# Antibody variants against a YdhG-like protein

The starting design is an antibody Fv, a pair of heavy and light variable domains, directed at a YdhG-like domain-containing protein from Pseudoalteromonas.

Target sequence: MSLKTQANQITLVECLHNVETKREDEAKTLLALFTKVTNEQAVVWGKDIIGFGHYTYKHNSGSSEKWPLTGFSPRKTKLCIYIMPGFEDETIKTLLNQLGKHSLGKSCLYITNLAKVDLTILAQIITRSLNIMQQRYPQL

Starting design: VH: QVQLVQSGAEVKKPGASVKVSCKAFGYTLTDFNIHWVRQAPGQGLEWVGWINPDTGETNYAQKFQGRVTMTRDTSISTAYMELSRLRSDDTAVYYCARRGKGRKSGVIWGQGTMVTVSS VL: DIQMTQSPSSVSASVGDRVTIACRASESIDDLLNWYQQRPGKAPQLLIYAAGNLVSGVPSRFSGSGSGTDFTLTINSLQPEDFATYYCQQNLPGTVTFGGGTKLEIK

In silico complex, binder last:
């Protein structure tokens, strides 16, 4: 297998069992939030990515890969929220200014303490991200 | 609450054009692509294409390339499909459709617009 | 373009019967196949996405299976409201193709 991260390597129950005790409540909160926003079942990718939906893209080589449309990883030091369009979208930028305490990577929104962010704003960021991805990878 | 409402039935002569509208209610038009699907009387479903109302990008089925134009006016939350050089076999019900928020929500369809092409 | 072939084009059955409808894609579409039900005079309704997943509110007597090129829709214990036309649809990102339809008629 040349790909490191694939769907269904472990179950959601197994994945949640490995979550640090201090992250358990935050992980359950995010699981419920993502499920409601996406109307998708959670699927674990690799060991710690709890993903919702998926898309297929082709490499220049002609091979194709699947990846979650959005999701999160409840890691030891922070929660990673996967915002696959990145953060150049003006609506996402505006929402991020209202979110509360966070930091950004390339496609990851990092939150160290979920109590310091507005979950209604987070839901809107996830919703916008999902809409962009679904229009970028159109399906009916 | 979420609803797509289409313009009324049209009767056209061969060679004319028709422009069908699809007005979005209960959501922001630019958040979802609009697909157009037609169905000739007694026949199956045929995809015409989609438009991304945010960017204006379109993709048409090869059969309709050169005859179909999909547009939108975001200020009135409306998508359009125009079909030119009409033939009698273009007689069909034309639907607009939008995917649901998640796949479990299904697909949201307009009520359909009957276009009749006859001499 | 990806061609979708449905069989049979029509089937007659009685209430309570089990019916299976087939759909074949001209090339692999993984599990990206939808099934629709269309009653006369109505817009189609999505029943199944990604080959085997029921849309919310669809009765459990409907099931789908398959992957790659060959797919089936099965209706266990037919009800009077199930007499309709059924379409498969390939759902690879970018384009949409419907099968020719299968009309399910009361015997």
């Amino acid at each position: 297998m040349s790909l490191k991260t694939q769907a269904n390597q472990i179950t959601l129950v197994e994945c949640l069992h490995n979550v640090e005790t201090k992250r358990e409540d935050e992980a359950k909160t995010l699981l419920a939030l993502f499920t409601k926003v996406t109307n998708e079942q959670a699927v674990v990718w690799g060991k710690d990515i709890i993903g919702f939906g998926h898309y297929t893209y082709k490499h220049n080589s002609g091979s194709s890969e699947k990846w979650p449309l959005t999701g999160f990883s409840p890691r030891k030091t922070k929660l990673c929220i996967y915002i696959m369009p990145g953060f150049e979208d003006e609506t996402i930028k505006t929402l991020l200014n209202q979110l509360g305490k966070h930091s950004l990577g390339k496609s990851c929104l990092y939150i160290t303490n979920l109590a310091k962010v507005d979950l209604t704003i987070l839901a809107q960021i996830i919703t916008r991200s999902l809409n962009i991805m679904q229009q970028r990878y159109p399906q009916l | 609450q979420v609803q797509l409402v289409q313009s009324g039935a049209e009767v056209k002569k061969p060679g004319a054009s028709v422009k069908v509208s699809c007005k979005a209610f209960g959501y922001t038009l630019t958040d979802f692509n609009i697909h157009w699907v037609r169905q000739a009387p007694g026949q199956g479903l045929e995809w015409v294409g989609w438009i991304n109302p945010d960017t204006g990008e379109t993709n048409y089925a090869q059969k309709f390339q050169g005859r179909v134009t999909m547009t939108r006016d975001t200020s009135i939350s409306t998508a359009y499909m125009e079909l030119s050089r009409l033939r009698s076999d273009d007689t069909a019900v034309y639907y607009c459709a939008r995917r649901g928020k998640g796949r479990k929500s299904g697909v949201i369809w307009g009520q359909g617009t009957m276009v009749t092409v006859s001499s | 373009d990806i061609q979708m072939t449905q069989s049979p084009s029509s089937v007659s059955a009685s209430v309570g019967d089990r019916v299976t409808i087939a759909c074949r894609a001209s090339e692999s579409i993984d599990d990206l196949l939808n099934w629709y039900q269309q009653r006369p005079g109505k817009a189609p309704q999505l029943l199944i996405y990604a080959a085997g997943n029921l849309v919310s509110g669809v009765p459990s007597r409907f099931s789908g299976s398959g992957s790659g090129t060959d797919f089936t829709l099965t209706i266990n214990s037919l009800q009077p409201e199930d007499f309709a036309t059924y379409y498969c649809q390939q759902n690879l990102p970018g384009t949409v193709t419907f099968g020719g339809g299968t009309k399910l008629e009361i015997k």

All structures and binding effects here are computed rather than measured, and they may be mistaken. Residues are numbered sequentially along each chain, not by an antibody convention. Antibody residues are labelled heavy or light.

The Fv sits around the end of the target chain. Target L140, the last residue, rests against heavy H35, R99 and V107 and light V96, while light N34 and N91 hydrogen-bond to its backbone. Heavy W50 lies against target P138. On the preceding helix, target Q135 forms hydrogen bonds with heavy N33, heavy N52 and the backbone of heavy T30. The CDR-H3 loop reaches a separate stretch of the target, from V37 to E40.

Each variant is made from the running best and compared with it, beginning with this design.

## 1. Light L32I

Light L32, in CDR-L1, only grazes target H54, T56 and Q139. Replacing it with isoleucine weakens the modelled interaction, so the starting design remains the running best.

The variant cannot be placed on the target with confidence, which leaves no new contacts to interpret. Isoleucine branches closer to the backbone than leucine does and may fit this loop less well.

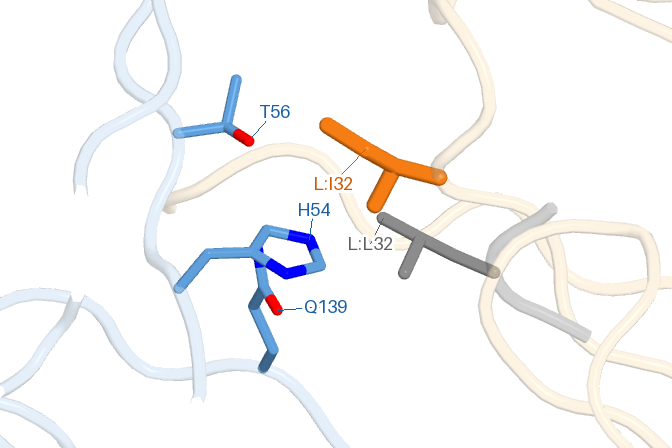
Light L32I is shown near target H54, T56 and Q139, with the old side chain in gray, the new one in orange and target residues in blue. Dashes in these pictures mark polar contacts in a single prediction; the description keeps to bonds found in a majority of the models.

## 2. Heavy N33P / light P93N

This variant introduces a proline in CDR-H1 and removes one from CDR-L3. Beforehand, heavy N33 touches and hydrogen-bonds to target Q135, and light P93 lies against target Y137 and Q139. The pair is predicted to stabilize the complex greatly, and both replacements enter the running best.

Heavy P33 fits against target Q134, Q135 and P138. Light N93 reaches a target strand, touching Y57 and hydrogen-bonding to the K58 backbone. Elsewhere, heavy D54 gains a salt bridge to target R128, although some contacts lapse, including the hydrogen bond from heavy N52 to target Q135. A snug ring at the helix end and a new hold on the strand could both help, but their contributions cannot be separated.

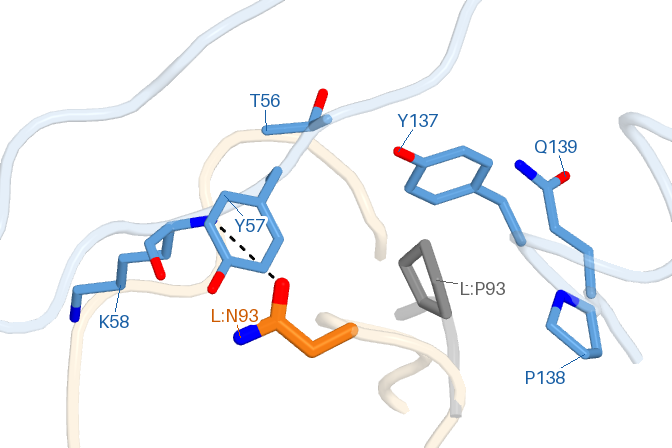
Light P93N is shown with target T56, Y57, K58, Y137, P138 and Q139.

## 3. Heavy S105D

Heavy S105, in CDR-H3, hydrogen-bonds to target N39. With aspartate in its place, the modelled interaction is essentially unchanged, and the running best keeps serine.

Aspartate bonds to the same partner. A backbone hydrogen bond from heavy K101 moves from target N39 to Q134, and light D31 gains a salt bridge to target K66, with no net benefit. Either small polar side chain seems adequate here.

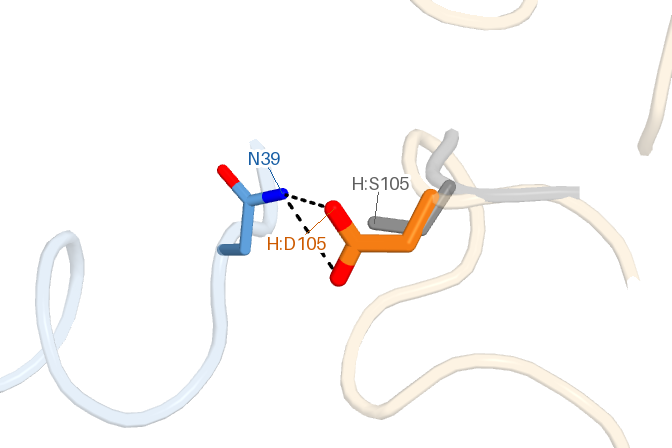
Heavy S105D is shown beside target N39.

## 4. Heavy H35T

Threonine replaces heavy H35, which in the running best touches target L140 and hydrogen-bonds to the backbone of target Q139. The modelled interaction gets much weaker, and histidine stays.

No reliable arrangement of the complex emerges. Threonine is probably too short to do what the histidine ring does, which is to line the leucine's pocket while also reaching the neighbouring backbone.

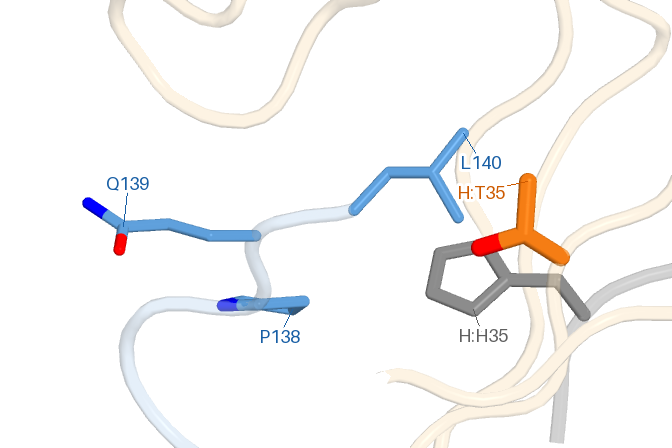
Heavy H35T is shown with target P138, Q139 and L140.

## 5. Heavy K101E / light D30N

Here one charge is reversed and another removed. Heavy K101 touches target V37 and hydrogen-bonds to its backbone, while its own backbone bonds to target N39. Light D30 forms a salt bridge with target K66. Together the replacements are predicted to destabilize the complex severely, and neither is carried forward.

The new contacts are too uncertain to describe. Glutamate cannot donate a hydrogen bond to a backbone carbonyl as lysine can, and asparagine cannot form a salt bridge. This variant alone does not show which loss matters.

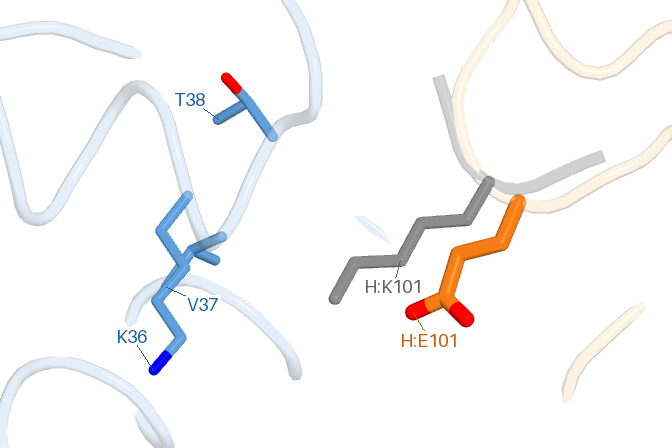
Heavy K101E is shown near target K36, V37 and T38.

## 6. Heavy K101R

The same lysine, with its contacts to target V37 and N39, now becomes arginine. The modelled interaction gets stronger, making this variant the running best.

Heavy R101 keeps the backbone bond to target N39 and exchanges the V37 contacts for hydrogen bonds to target N131 and Q134. The backbones of heavy G102 and target T38 also pair, and light D31 forms a salt bridge to target K66. Arginine preserves the positive charge and offers a broader array of hydrogen-bond donors, which probably lets one residue tie together separate stretches of the target.

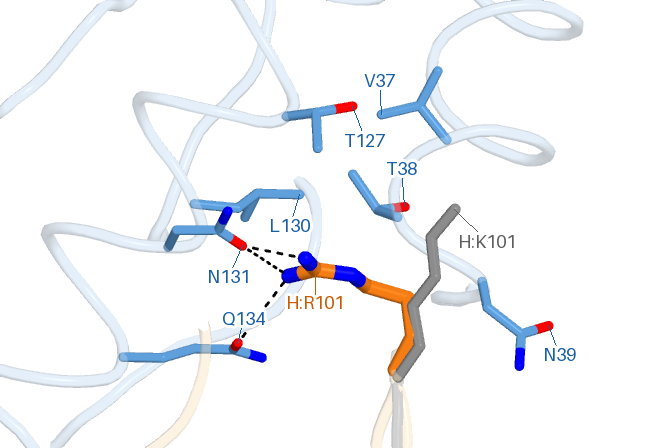
Heavy K101R is shown with target V37, T38, N39, T127, L130, N131 and Q134.

## 7. Heavy P33S/N52R

Heavy P33 rests against target Q135 and P138, and heavy N52, in CDR-H2, also touches Q135. Changing them to serine and arginine makes the modelled interaction much weaker. The running best is unchanged.

Serine hardly reaches the proline's former partners, while arginine still touches target Q135. Hydrogen bonds are also lost between heavy D31 and target N131, heavy H35 and target Q139, and heavy R101 and target N39. The heavy chain may be seated less well, though either replacement or both could be responsible.

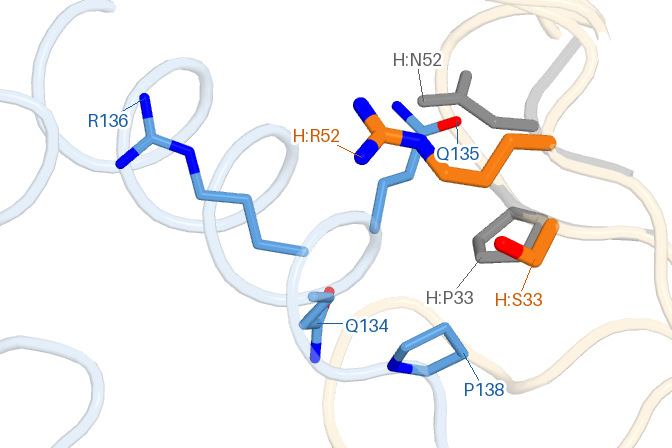
Heavy P33S/N52R is shown with target Q134, Q135, R136 and P138.

## 8. Light N91T

Light N91, in CDR-L3, touches target Q139 and hydrogen-bonds to the backbone on either side, at P138 and L140. Threonine here is predicted to destabilize the complex and is not kept.

Light T91 retains the contacts with target Q139 and L140 but loses the bond to P138. Heavy H35 and light Y36 also lose their bonds to the target's terminal backbone. The asparagine amide appears to support a network that a shorter hydroxyl side chain only partly maintains.

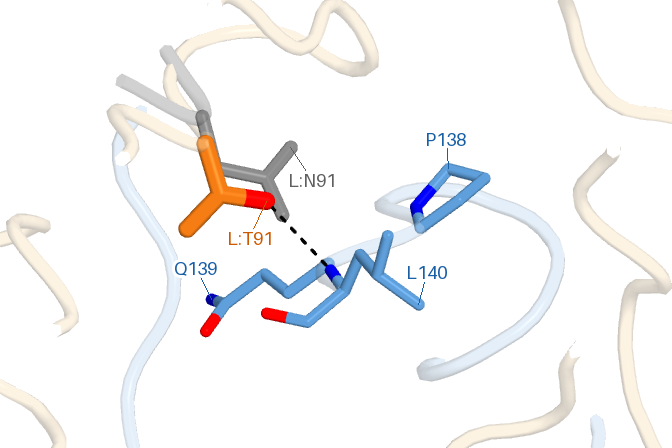
Light N91T is shown beside target P138, Q139 and L140.

## 9. Heavy N52F

Phenylalanine takes the place of heavy N52, which lies against target Q135. The modelled interaction gets weaker, so asparagine remains.

The ring touches both target Q135 and P138, and heavy R101 gains contact with target L130. These added contacts do not explain the result. One possibility is that a bulky nonpolar group suits the glutamine's surroundings less well than a compact amide does.

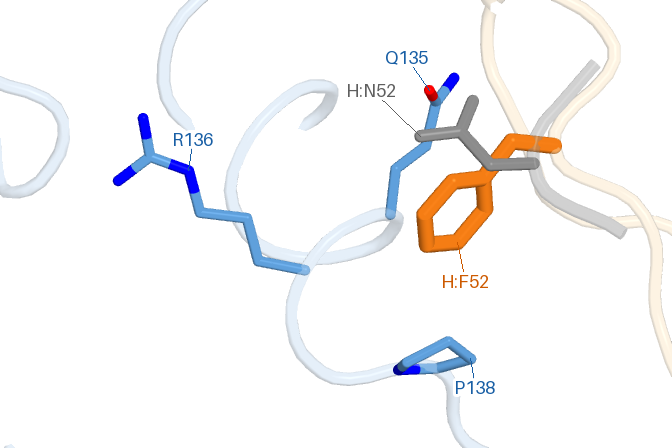
Heavy N52F is shown with target Q135, R136 and P138.

## 10. Light S28E

Light S28, in CDR-L1, hydrogen-bonds to target K58 through its own backbone. Replacement with glutamate leaves the predicted stability about the same, and the running best retains serine.

The backbone bond persists, and no salt bridge forms despite the nearby lysine. The side chain probably matters little because the main chain makes the contact.

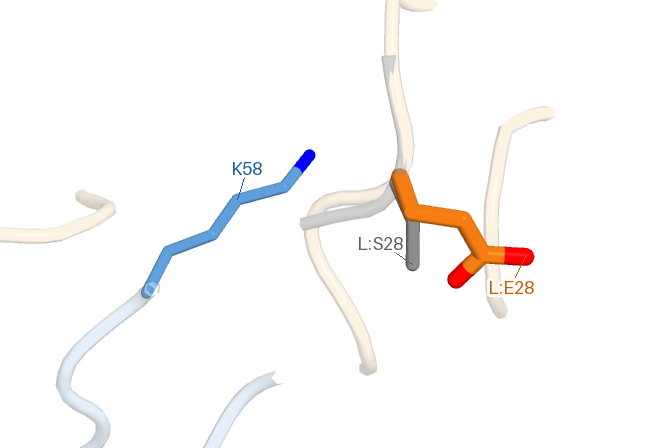
Light S28E is shown beside target K58.

## 11. Light L32E

In the running best, light L32 rests against target T56. Glutamate at this position is predicted to stabilize the complex, and the variant becomes the running best.

Light E32 keeps that contact and adds a hydrogen bond to target T56. Heavy N52 regains its bond to target Q135, and heavy R103 trades its salt bridge with target E40 for a hydrogen bond to Q139, while heavy G102 loses its bond to target T38. Glutamate can both lie against threonine and accept a bond from its hydroxyl, which neither leucine nor isoleucine can do. That is a plausible source of the gain, although the heavy-chain adjustments may contribute.

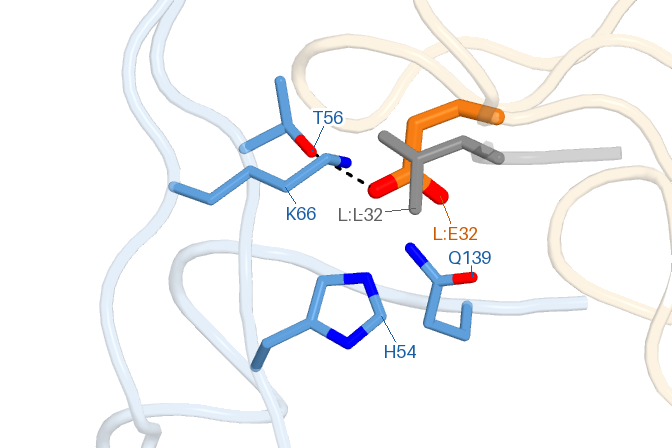
Light L32E is shown with target H54, T56, K66 and Q139.

## 12. Heavy R103L / light L92I

Heavy R103 touches and hydrogen-bonds to target Q139, and its backbone bonds to target E40. Light L92 lies against target T56 and K58. With leucine and isoleucine in their respective places, the modelled interaction holds roughly steady. Neither replacement is adopted.

Heavy L103 preserves the backbone bond and still touches target Q139, without the side-chain hydrogen bond. Light I92 touches only target K58. Meanwhile, light E32 gains a salt bridge to target K66, and the light N91 backbone bonds to target Q139. These gains may offset the losses.

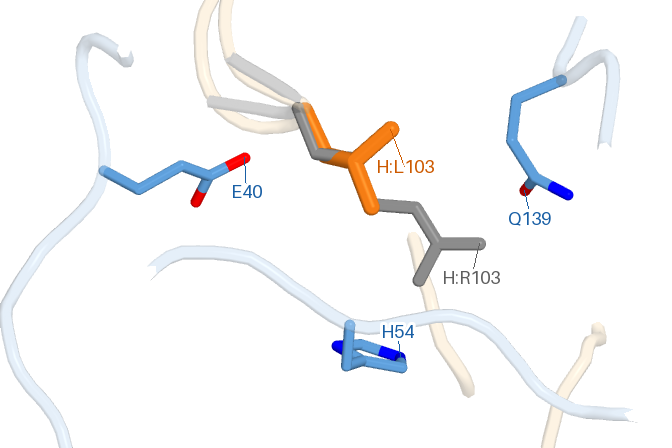
Heavy R103L is shown with target E40, H54 and Q139.

## 13. Heavy N52G

Heavy N52 now both touches and hydrogen-bonds to target Q135, and glycine removes its side chain altogether. The replacement is predicted to destabilize the complex, so the running best stands.

Glycine makes no lasting contact with the target. Heavy T30 and P33 also lose their hold on target Q135, and heavy D31 loses its bond to target N131. New contacts, including those of heavy F32 and P53, apparently do not compensate. Taken with the phenylalanine result, this suggests a need for a modest polar side chain, which may also help position its neighbours.

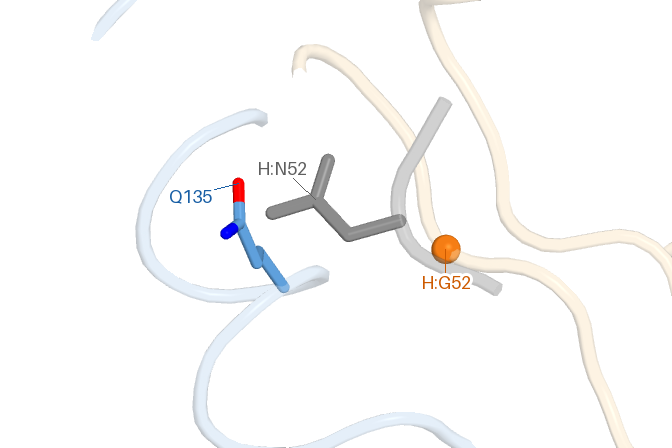
Heavy N52G is shown beside target Q135.

## 14. Light D30N

Light D30 touches target T56, hydrogen-bonds to target S64 and forms a salt bridge with target K66. Changing it alone to asparagine makes little difference to the modelled interaction, and aspartate is retained.

Light N30 keeps the contacts with target T56 and S64 and loses only the salt bridge, perhaps cheaply because light D31 also pairs with target K66. This points to heavy K101E as the likelier cause of the large loss in variant 5. The comparison is imperfect, since the running best has changed in between.

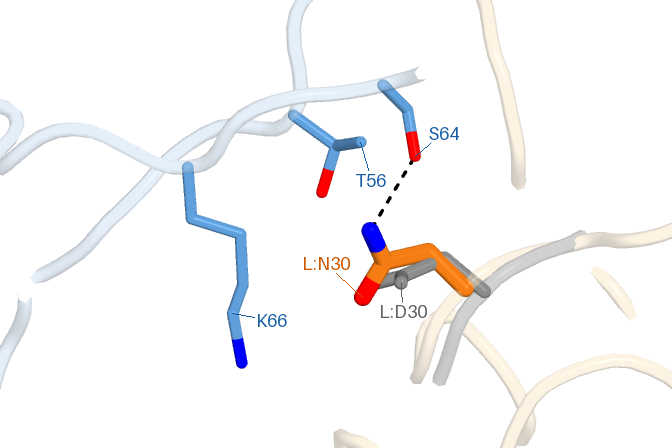
Light D30N is shown with target T56, S64 and K66.

## 15. Light N91L

Leucine replaces light N91, which touches target Q139 and bonds to the backbones of target P138 and L140. The modelled interaction gets weaker, and the running best keeps asparagine.

Light L91 still touches target Q139 but makes neither hydrogen bond. Heavy R103 also leaves target Q139 and regains its salt bridge with target E40. Because leucine resembles asparagine in shape, the loss suggests that the amide chemistry matters, in agreement with the threonine variant.

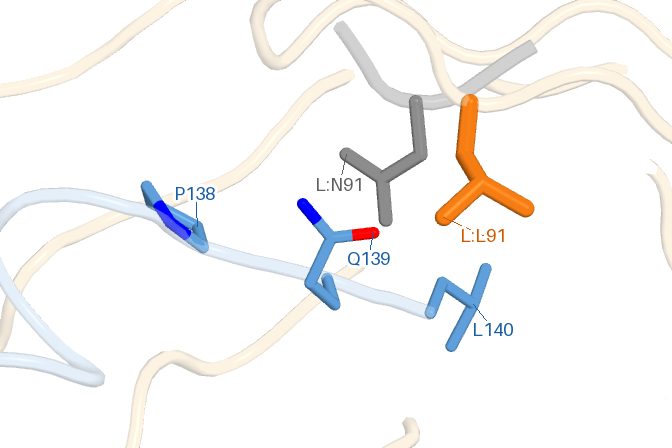
Light N91L is shown with target P138, Q139 and L140.

## The final design

The best design overall is variant 11, which carries heavy N33P/K101R and light L32E/P93N. Its modelled interaction is much stronger than that of the starting design, and its interface is predicted with confidence.

Final sequence: VH: QVQLVQSGAEVKKPGASVKVSCKAFGYTLTDFPIHWVRQAPGQGLEWVGWINPDTGETNYAQKFQGRVTMTRDTSISTAYMELSRLRSDDTAVYYCARRGRGRKSGVIWGQGTMVTVSS VL: DIQMTQSPSSVSASVGDRVTIACRASESIDDELNWYQQRPGKAPQLLIYAAGNLVSGVPSRFSGSGSGTDFTLTINSLQPEDFATYYCQQNLNGTVTFGGGTKLEIK

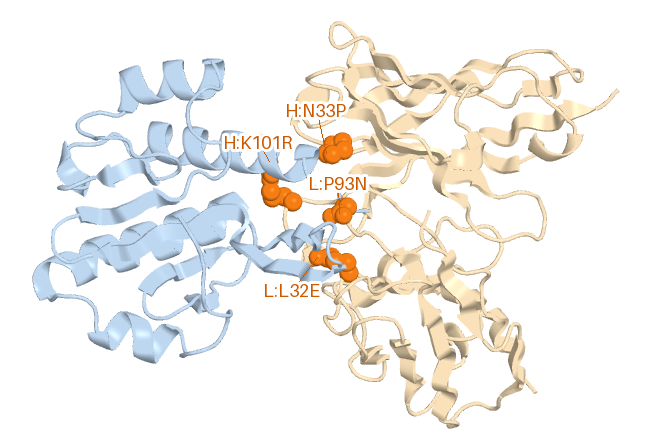
The whole final complex is shown with the target in pale blue, the antibody in pale orange and the side chains that differ from the start as orange spheres.

## What this target wants from a binder

At the target's terminal residues, P138 to L140, the predictions favor a pocket that encloses the side chains and hydrogen-bonds to the backbone. Heavy W50, R99 and V107 and light V96 provide walls, while light N34, Y36 and Q89 provide polar partners. Histidine at heavy 35 and asparagine at light 91 each do both jobs. Threonine at either position is disfavored, as is leucine at light 91.

Along the target helix bearing N131, Q134 and Q135, the predictions favor a long, positive hydrogen-bond donor at heavy 101, with arginine ahead of lysine, and a compact amide at heavy 52. Phenylalanine and glycine at heavy 52 are best avoided, as are the heavy P33S/N52R pair and probably a negative charge at heavy 101. Proline at heavy 33 and asparagine at light 93 are strongly favored together, although neither is tested alone.

At target T56, glutamate is preferred to a purely nonpolar side chain at light 32. Light 28, 30 and 92 and heavy 103 and 105 tolerate the replacements tried, without predicted gain. Across the interface, the predictions favor side chains with the reach and chemistry to meet a particular polar partner, and an extra contact or charge is not enough by itself.